# Substitutions in a nanobody against an addiction module antitoxin

A site that mixes oily side chains with polar groups and exposed backbone poses a double problem: a binder must cover the nonpolar surface while supplying partners for the polar atoms it takes away from water. The target here, an addiction module antitoxin from Pseudomonadota, presents such a site across helices, strands and loops. All structures and effects described are computational predictions, evaluated at the interface, and none is a measurement.

Target sequence: MPELEWSPKARAELLALIEYIADENPDAAQHLKDDIEVKAAKLPEHPKLYREGRVAGTREMIVTANYIVVYKETDAAVRILNVIHAAMQWPPV

Starting nanobody: QVQLAESGGGLVQPGGSLRLSCSASGGFSGIDVVGWYRQAPGKQRELVASIAFYLNNATNYADSVKGRFTISRDNVEKRVYLEMNNLKPEDTAVYYCNASGLEDDYWGQGTQVTVSS

The two are predicted to dock like this:
């Protein structure tokens, strides 16, 4: 089975997002976290499911209207690189 | 329902400075990211700068404005600013404030910035 890897940066971005939303709306934060994890768990079996990303070699999984998970396929796995808001500059400078 | 108001646009000579301001009715409650966008005649709207509230006010800039523009947040006044220095004719555009949350997306009506001698 192909593996799913989360980069340290992507984990930090997910945590920051979930903590931010949870401060005012814990249920929305939990639903978003669960949705991201469920969708990401499917990527090893379907690594080309989502469109090619703005950075060459990556793809972008749309989670909500405004949140995107950036990932790439590796030799043995799918690696989650970032969790970004669609209104943010991507790629960063 | 959030209403955004931009101000601070105008006519300025090359090399000049302007400070744009964006305010939101009821403050920025429920907003994760504020961005400044611009649209020049005949061109697509482009992101200029953003500030990510959910990432401890981390900022990002388009390459074309980096080092010249600064986005910042004032929590006391409930405003987001775009400080524009060393303005060039190619910065001429209508500038829009965008405020985005989890699903919500709000736009201001825009403020004109014109850089001309």

Numbering is sequential along each chain, with no antibody scheme applied. At the outset, the binder's CDR1 and CDR2 loops lie against the target's Tyr20, Tyr67, His85 and Met88, while CDR3 hydrogen-bonds along the target's Thr64–Asn66 loop. Every substitution is in the binder, and each design is built on and compared with the current lead, initially the starting nanobody.

## Phe53→Gln

For binding to the target, Phe53→Gln is predicted to be harmful. Phe53, in CDR2, packs against the target's Tyr20, whereas the glutamine design has no reliable pose. A flexible amide probably replaces the flat, nonpolar ring poorly.

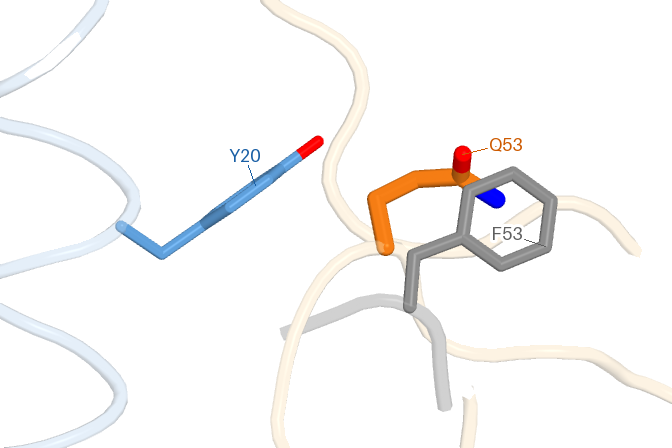
Phe53→Gln beside the target's Tyr20, with the old side chain gray, the new one orange and target residues blue. These views use one predicted model apiece and draw its polar contacts as dashes; the text goes by what most predictions agree on, which may be fewer bonds.

## Val33→Asn + Tyr54→Met

With Val33→Asn + Tyr54→Met, predicted binding is down. Val33 in CDR1 touches the target's His85, Ala87 and Met88. Tyr54 in CDR2 contacts the target's Leu17, Tyr20, Tyr67, His85 and Met88, and hydrogen-bonds to the His85 backbone. No dependable pose emerges, and either the added polarity or the missing phenol ring could be responsible.

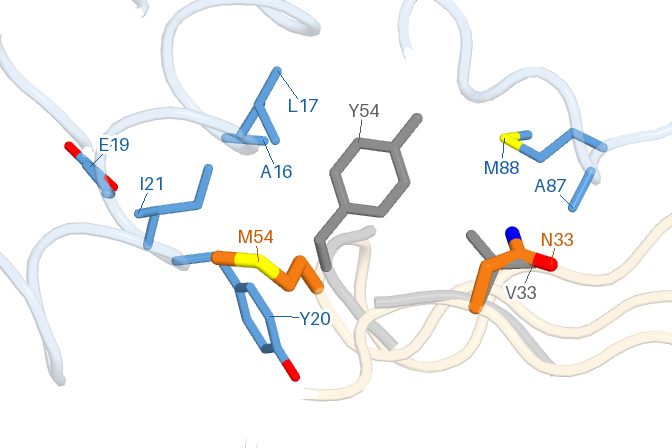
Val33→Asn + Tyr54→Met laid onto the earlier design's pose, near target residues including Leu17, Tyr20, Ala87 and Met88.

## Asp32→Leu + Asp105→Asn

Asp32→Leu + Asp105→Asn is expected to strengthen the complex. In CDR1, leucine gives up the aspartate's hydrogen bond to the target's Tyr67 but keeps the packing on Tyr20 and Tyr67 and adds Leu17. In CDR3, Asp105 has no stable contact, while Asn105 hydrogen-bonds to the target's Asn66. The binder's Ser100 also gains a bond to the target's His85.

Removing a charge from a nonpolar patch and adding an amide partner are both plausible benefits, though their shares cannot be separated. This design becomes the current lead.

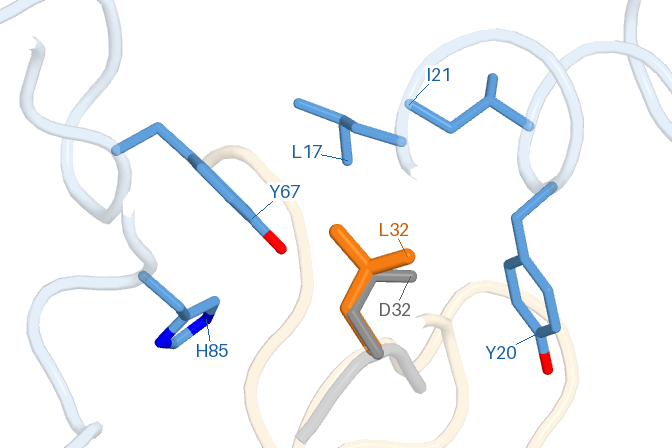
Asp32→Leu among the target's Leu17, Tyr20, Ile21, Tyr67 and His85.

## Val33→Gln + Tyr54→Lys + Leu102→Ser

The Val33→Gln + Tyr54→Lys + Leu102→Ser design is predicted to perform far worse than the current lead. Three packing residues turn polar at once, including Leu102 of CDR3, which rests against the target's Ile21, Leu32 and Tyr67. The model finds no convincing pose, perhaps because so much nonpolar contact is removed.

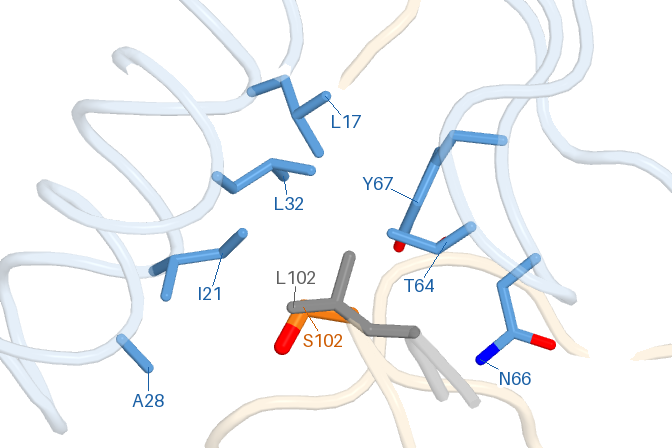
Leu102→Ser with target residues including Ile21, Leu32, Thr64 and Tyr67.

## Asp104→Ser + Asn105→Tyr

Computationally, the binder carrying Asp104→Ser + Asn105→Tyr binds less favorably than the current lead. Ser104 preserves the backbone hydrogen bond to the target's Asn66, but Tyr105 loses the asparagine's bond to that residue and finds no lasting replacement. The binder's Ser100 and Glu103 also lose hydrogen bonds, suggesting a wider loosening of CDR3.

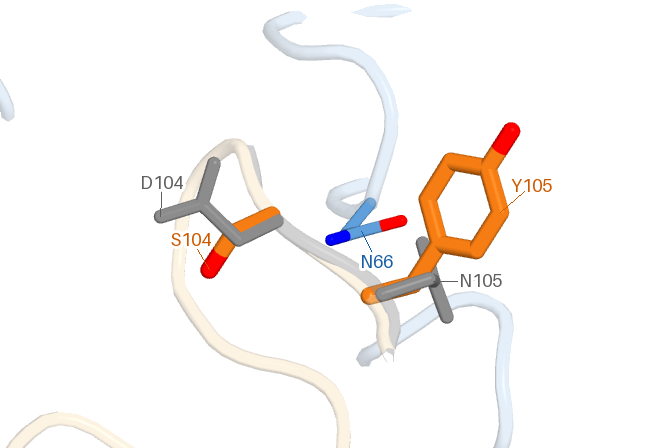
Asp104→Ser + Asn105→Tyr beside the target's Asn66.

## Glu103→Leu + Asp104→Trp

Glu103→Leu + Asp104→Trp is predicted to be very harmful to binding. Glu103 lies against the target's Thr64 and Ala65 and hydrogen-bonds to the Ala65 backbone, while Asp104 bonds to Asn66 through its own main chain. The design has no trustworthy pose. Two bulky hydrophobic residues may be ill suited to this polar stretch.

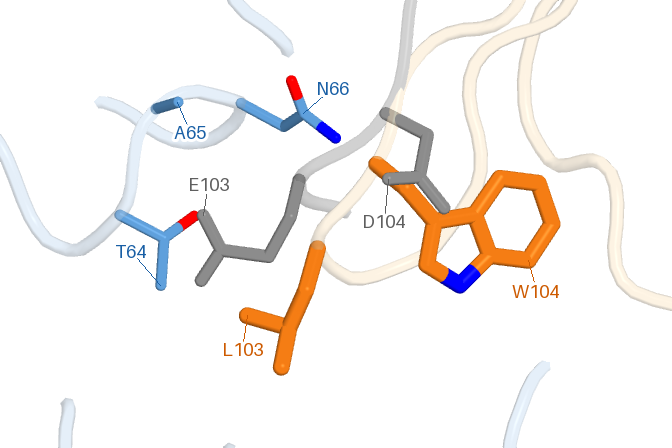
Glu103→Leu + Asp104→Trp beside the target's Thr64, Ala65 and Asn66.

## Tyr54→Phe

With Tyr54→Phe, predicted binding is sharply down. In the current lead, Tyr54 sits among the target's Leu17, Tyr20, Tyr67, His85 and Met88 and hydrogen-bonds to Tyr67. Phenylalanine lacks only the hydroxyl, yet no reliable pose remains. This suggests that the pocket needs a polar group as well as a ring.

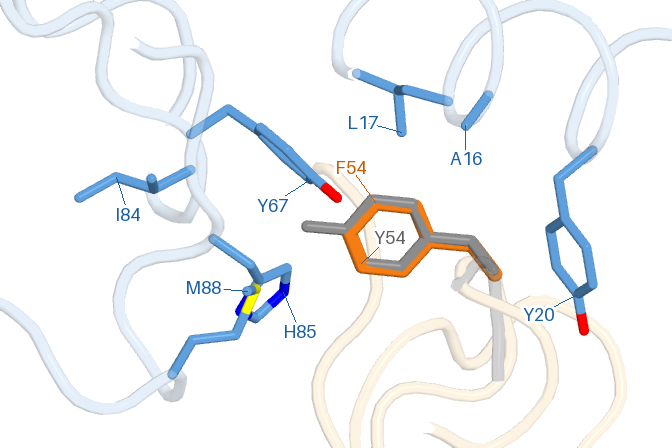
Tyr54→Phe among target residues including Leu17, Tyr20, Tyr67 and His85.

## Ser29→Lys

Ser29→Lys is expected to strengthen the complex. Ser29, in CDR1, hydrogen-bonds to the target's Glu24, which the lysine only grazes. Elsewhere, the binder's Val33 and Ala52 gain contact with the target's Met88, and Tyr54 bonds to the target's His85 backbone. Attraction between opposite charges may help, although no salt bridge is seen. This design becomes the current lead.

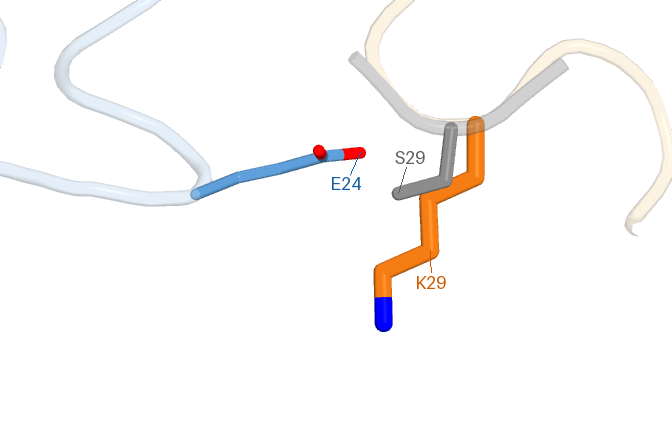
Ser29→Lys beside the target's Glu24.

## Asn105→Ser

The Asn105→Ser design is predicted to perform worse than the current lead. Asparagine hydrogen-bonds to the target's Asn66, whereas the shorter serine scarcely reaches it. The binder's Tyr54 and Ser100 also lose their bonds to the target's His85. Together with the tyrosine result, this suggests that the amide has a suitable length and geometry here.

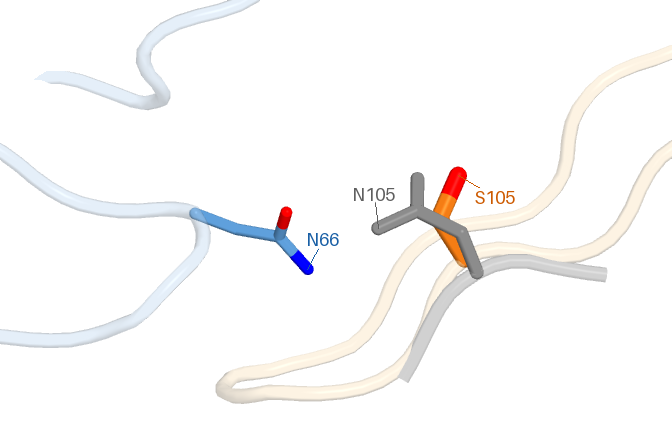
Asn105→Ser beside the target's Asn66.

## Tyr54→Trp

In the model, the binder carrying Tyr54→Trp binds less favorably than the current lead. The indole reaches further, adding the target's Glu13, Ala16 and Met88, and hydrogen-bonds to Tyr67 instead of the His85 backbone. However, the binder's Val33 and Ala52 lose the target's Met88, and Ser100 loses its bond to His85. The larger ring may gain its contacts at its neighbors' expense.

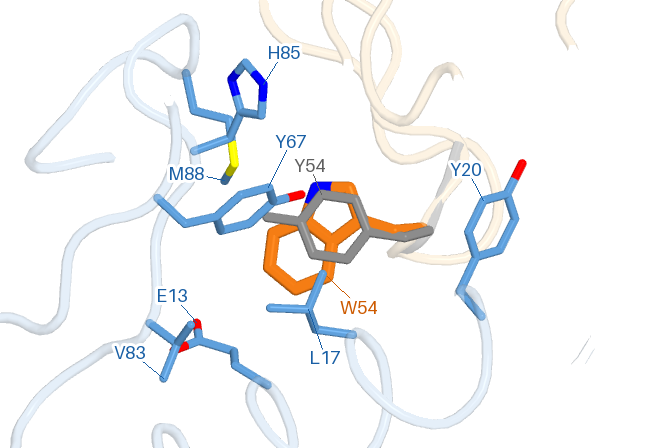
Tyr54→Trp among target residues including Glu13, Leu17, Tyr20, Tyr67 and Met88.

## Val33→Ala + Tyr54→Trp + Gly101→Arg

For binding to the target, Val33→Ala + Tyr54→Trp + Gly101→Arg is predicted to be beneficial. Trp54 spans the target's Glu13, Ala16, Leu17, Tyr20, Tyr67 and Gln89, and hydrogen-bonds to Tyr67. Ala33 only brushes the target's His85 and Met88, where valine packs, and Arg101 in CDR3 keeps glycine's backbone bond to Asn66. The binder's Gly30 and Ile31 gain backbone bonds to the target's Glu24 and Tyr20, respectively.

Since tryptophan alone is unfavorable, context matters. The smaller alanine may make room for the indole, but a contribution from arginine cannot be excluded. This design becomes the current lead.

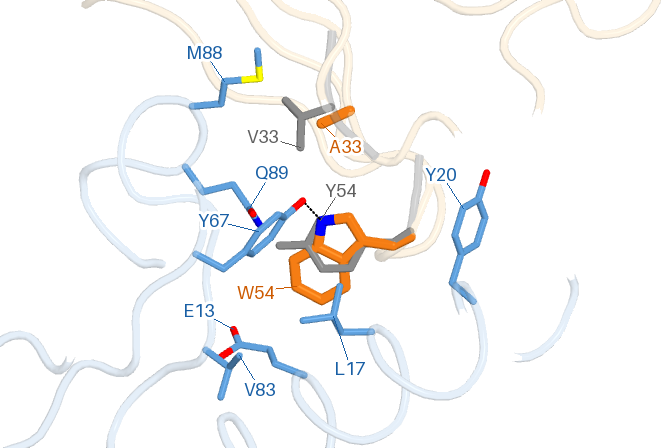
Tyr54→Trp and Val33→Ala among target residues including Leu17, Tyr20, Tyr67, Met88 and Gln89.

## Leu32→Phe + Ala52→Lys + Ser100→Arg

With Leu32→Phe + Ala52→Lys + Ser100→Arg, predicted binding falls steeply. The binder's Leu32 packs against the target's Tyr20 and Tyr67, Ala52 in CDR2 lightly touches the target's Gln89, and Ser100 bonds to the target's His85. All three replacements are larger and no credible pose results, so crowding is a possible cause.

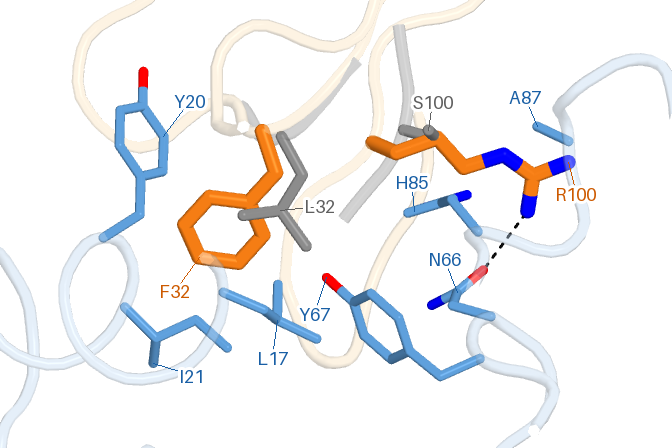
Leu32→Phe and Ser100→Arg among target residues including Tyr20, Asn66, Tyr67 and His85.

## Leu32→Asn + Trp54→Asn + Asn98→Leu

Leu32→Asn + Trp54→Asn + Asn98→Leu is expected to weaken the complex. Asn32 retains contact with the target's Tyr20 and Tyr67 and adds a hydrogen bond to the latter. Leu98 in CDR3 touches the target's Met88, as asparagine does. Asn54, however, keeps only Tyr20 from the indole's broad footprint, the likeliest explanation, although it is not isolated.

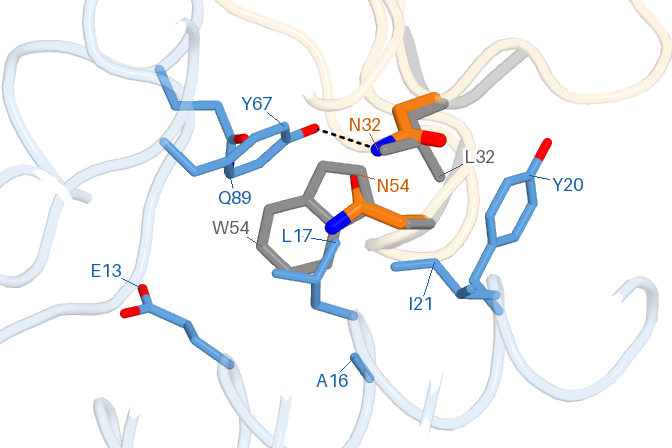
Trp54→Asn and Leu32→Asn among target residues including Glu13, Leu17, Tyr20 and Tyr67.

## Phe53→Leu + Leu55→Thr + Glu103→Thr

The Phe53→Leu + Leu55→Thr + Glu103→Thr design is predicted to perform much worse than the current lead. In CDR2, Leu53 keeps little of the ring's contact with the target's Tyr20, and Thr55 loses already marginal contacts. Thr103 gives up the packing on the target's Thr64 and Ala65 and the bond to the Ala65 backbone. Smaller side chains appear to fall short in both binder loops.

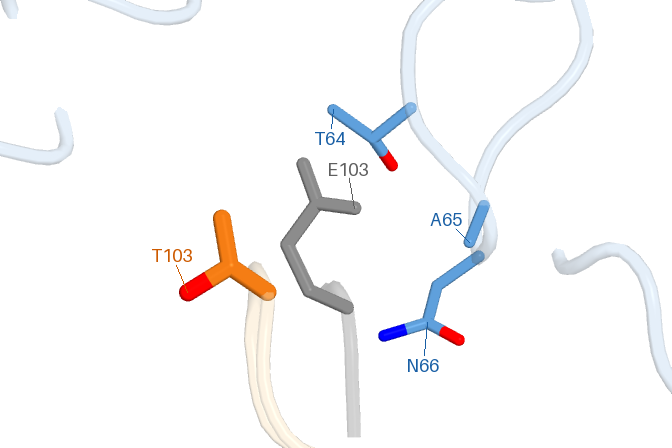
Glu103→Thr beside the target's Thr64, Ala65 and Asn66.

## Asp104→Val

Computationally, the binder carrying Asp104→Val binds far less favorably than the current lead. The backbone bond to the target's Asn66 survives, although the binder's Gly30 and Asn98 lose their contacts with the target's Glu24 and Met88. The local contacts do not explain so large an effect. Aspartate may help to shape CDR3.

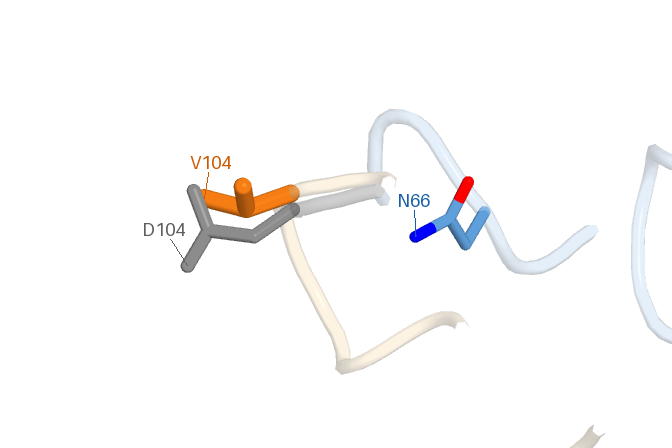
Asp104→Val beside the target's Asn66.

## Gly35→Ala

For binding to the target, Gly35→Ala is predicted to be of little consequence. The added methyl in CDR1 turns a glancing contact with the target's Met88 into packing. The binder's Asn98 loses its own contact there, and Gly30 loses its bond to the target's Glu24, so gains and losses may cancel. The substitution is not carried forward.

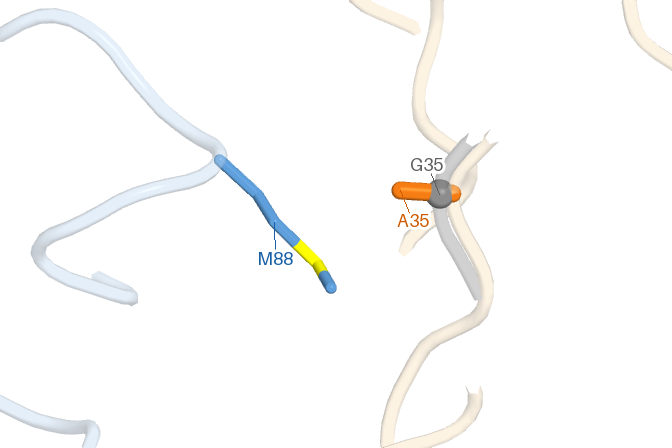
Gly35→Ala beside the target's Met88.

## Ser100→Asn + Leu102→Ser

With Ser100→Asn + Leu102→Ser, predicted binding is far lower. Asn100 hydrogen-bonds to the target's Asn66 and Tyr67 as well as His85. Ser102 still touches the target's Ile21, but loses leucine's packing against the target's Leu32, Thr64 and Tyr67. The extra hydrogen bonds apparently cannot offset the lost nonpolar contact, though neither substitution is tested alone.

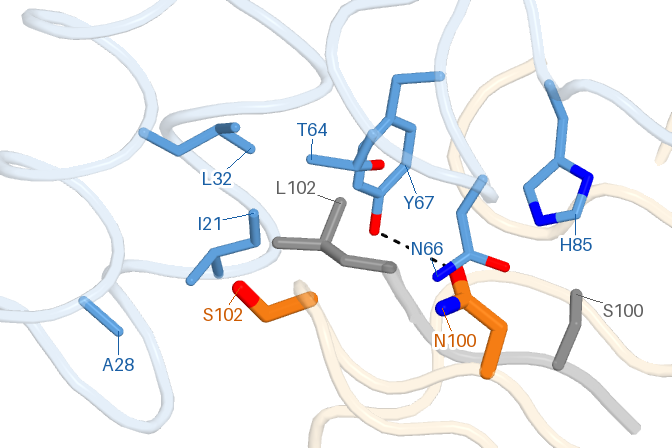
Ser100→Asn + Leu102→Ser among target residues including Ile21, Leu32, Asn66, Tyr67 and His85.

## The final design and what the site favors

The best design carries Ser29→Lys + Asp32→Leu + Val33→Ala + Tyr54→Trp + Gly101→Arg + Asp105→Asn. It is predicted to bind far better than the starting nanobody, with a confidently modelled interface.

Final sequence: QVQLAESGGGLVQPGGSLRLSCSASGGFKGILAVGWYRQAPGKQRELVASIAFWLNNATNYADSVKGRFTISRDNVEKRVYLEMNNLKPEDTAVYYCNASRLEDNYWGQGTQVTVSS

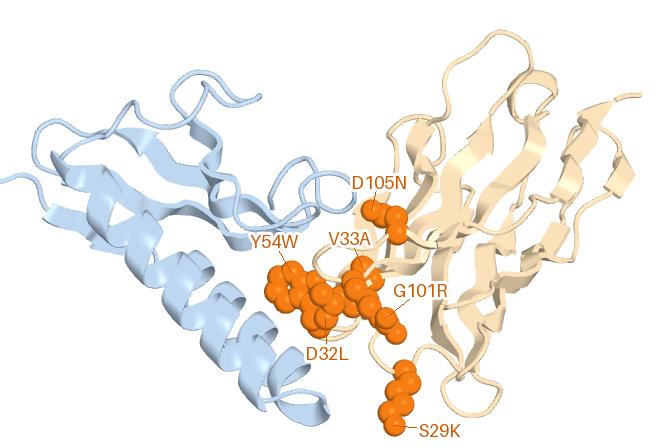
The final complex, with the target pale blue, the binder pale orange and side chains that differ from the start as orange spheres.

The predictions favor nonpolar cover for the target's Tyr20, Ile21, Leu32 and Tyr67, supplied by leucines at binder positions 32 and 102 and phenylalanine at 53. Binder position 54 does best with an aromatic side chain that can donate a hydrogen bond: tyrosine, or tryptophan when accompanied by Ala33 and Arg101. Lysine is preferred to serine at binder position 29, near the target's Glu24.

Along the target's Thr64–Asn66 loop and His85, the predictions favor backbone hydrogen bonds supported by the binder's polar Ser100, Glu103, Asp104 and Asn105. They disfavor hydrophobic replacements for Asp104, polar replacements for Phe53 or Leu102, loss of the ring or its donor at position 54, and enlarging several closely fitted side chains at once.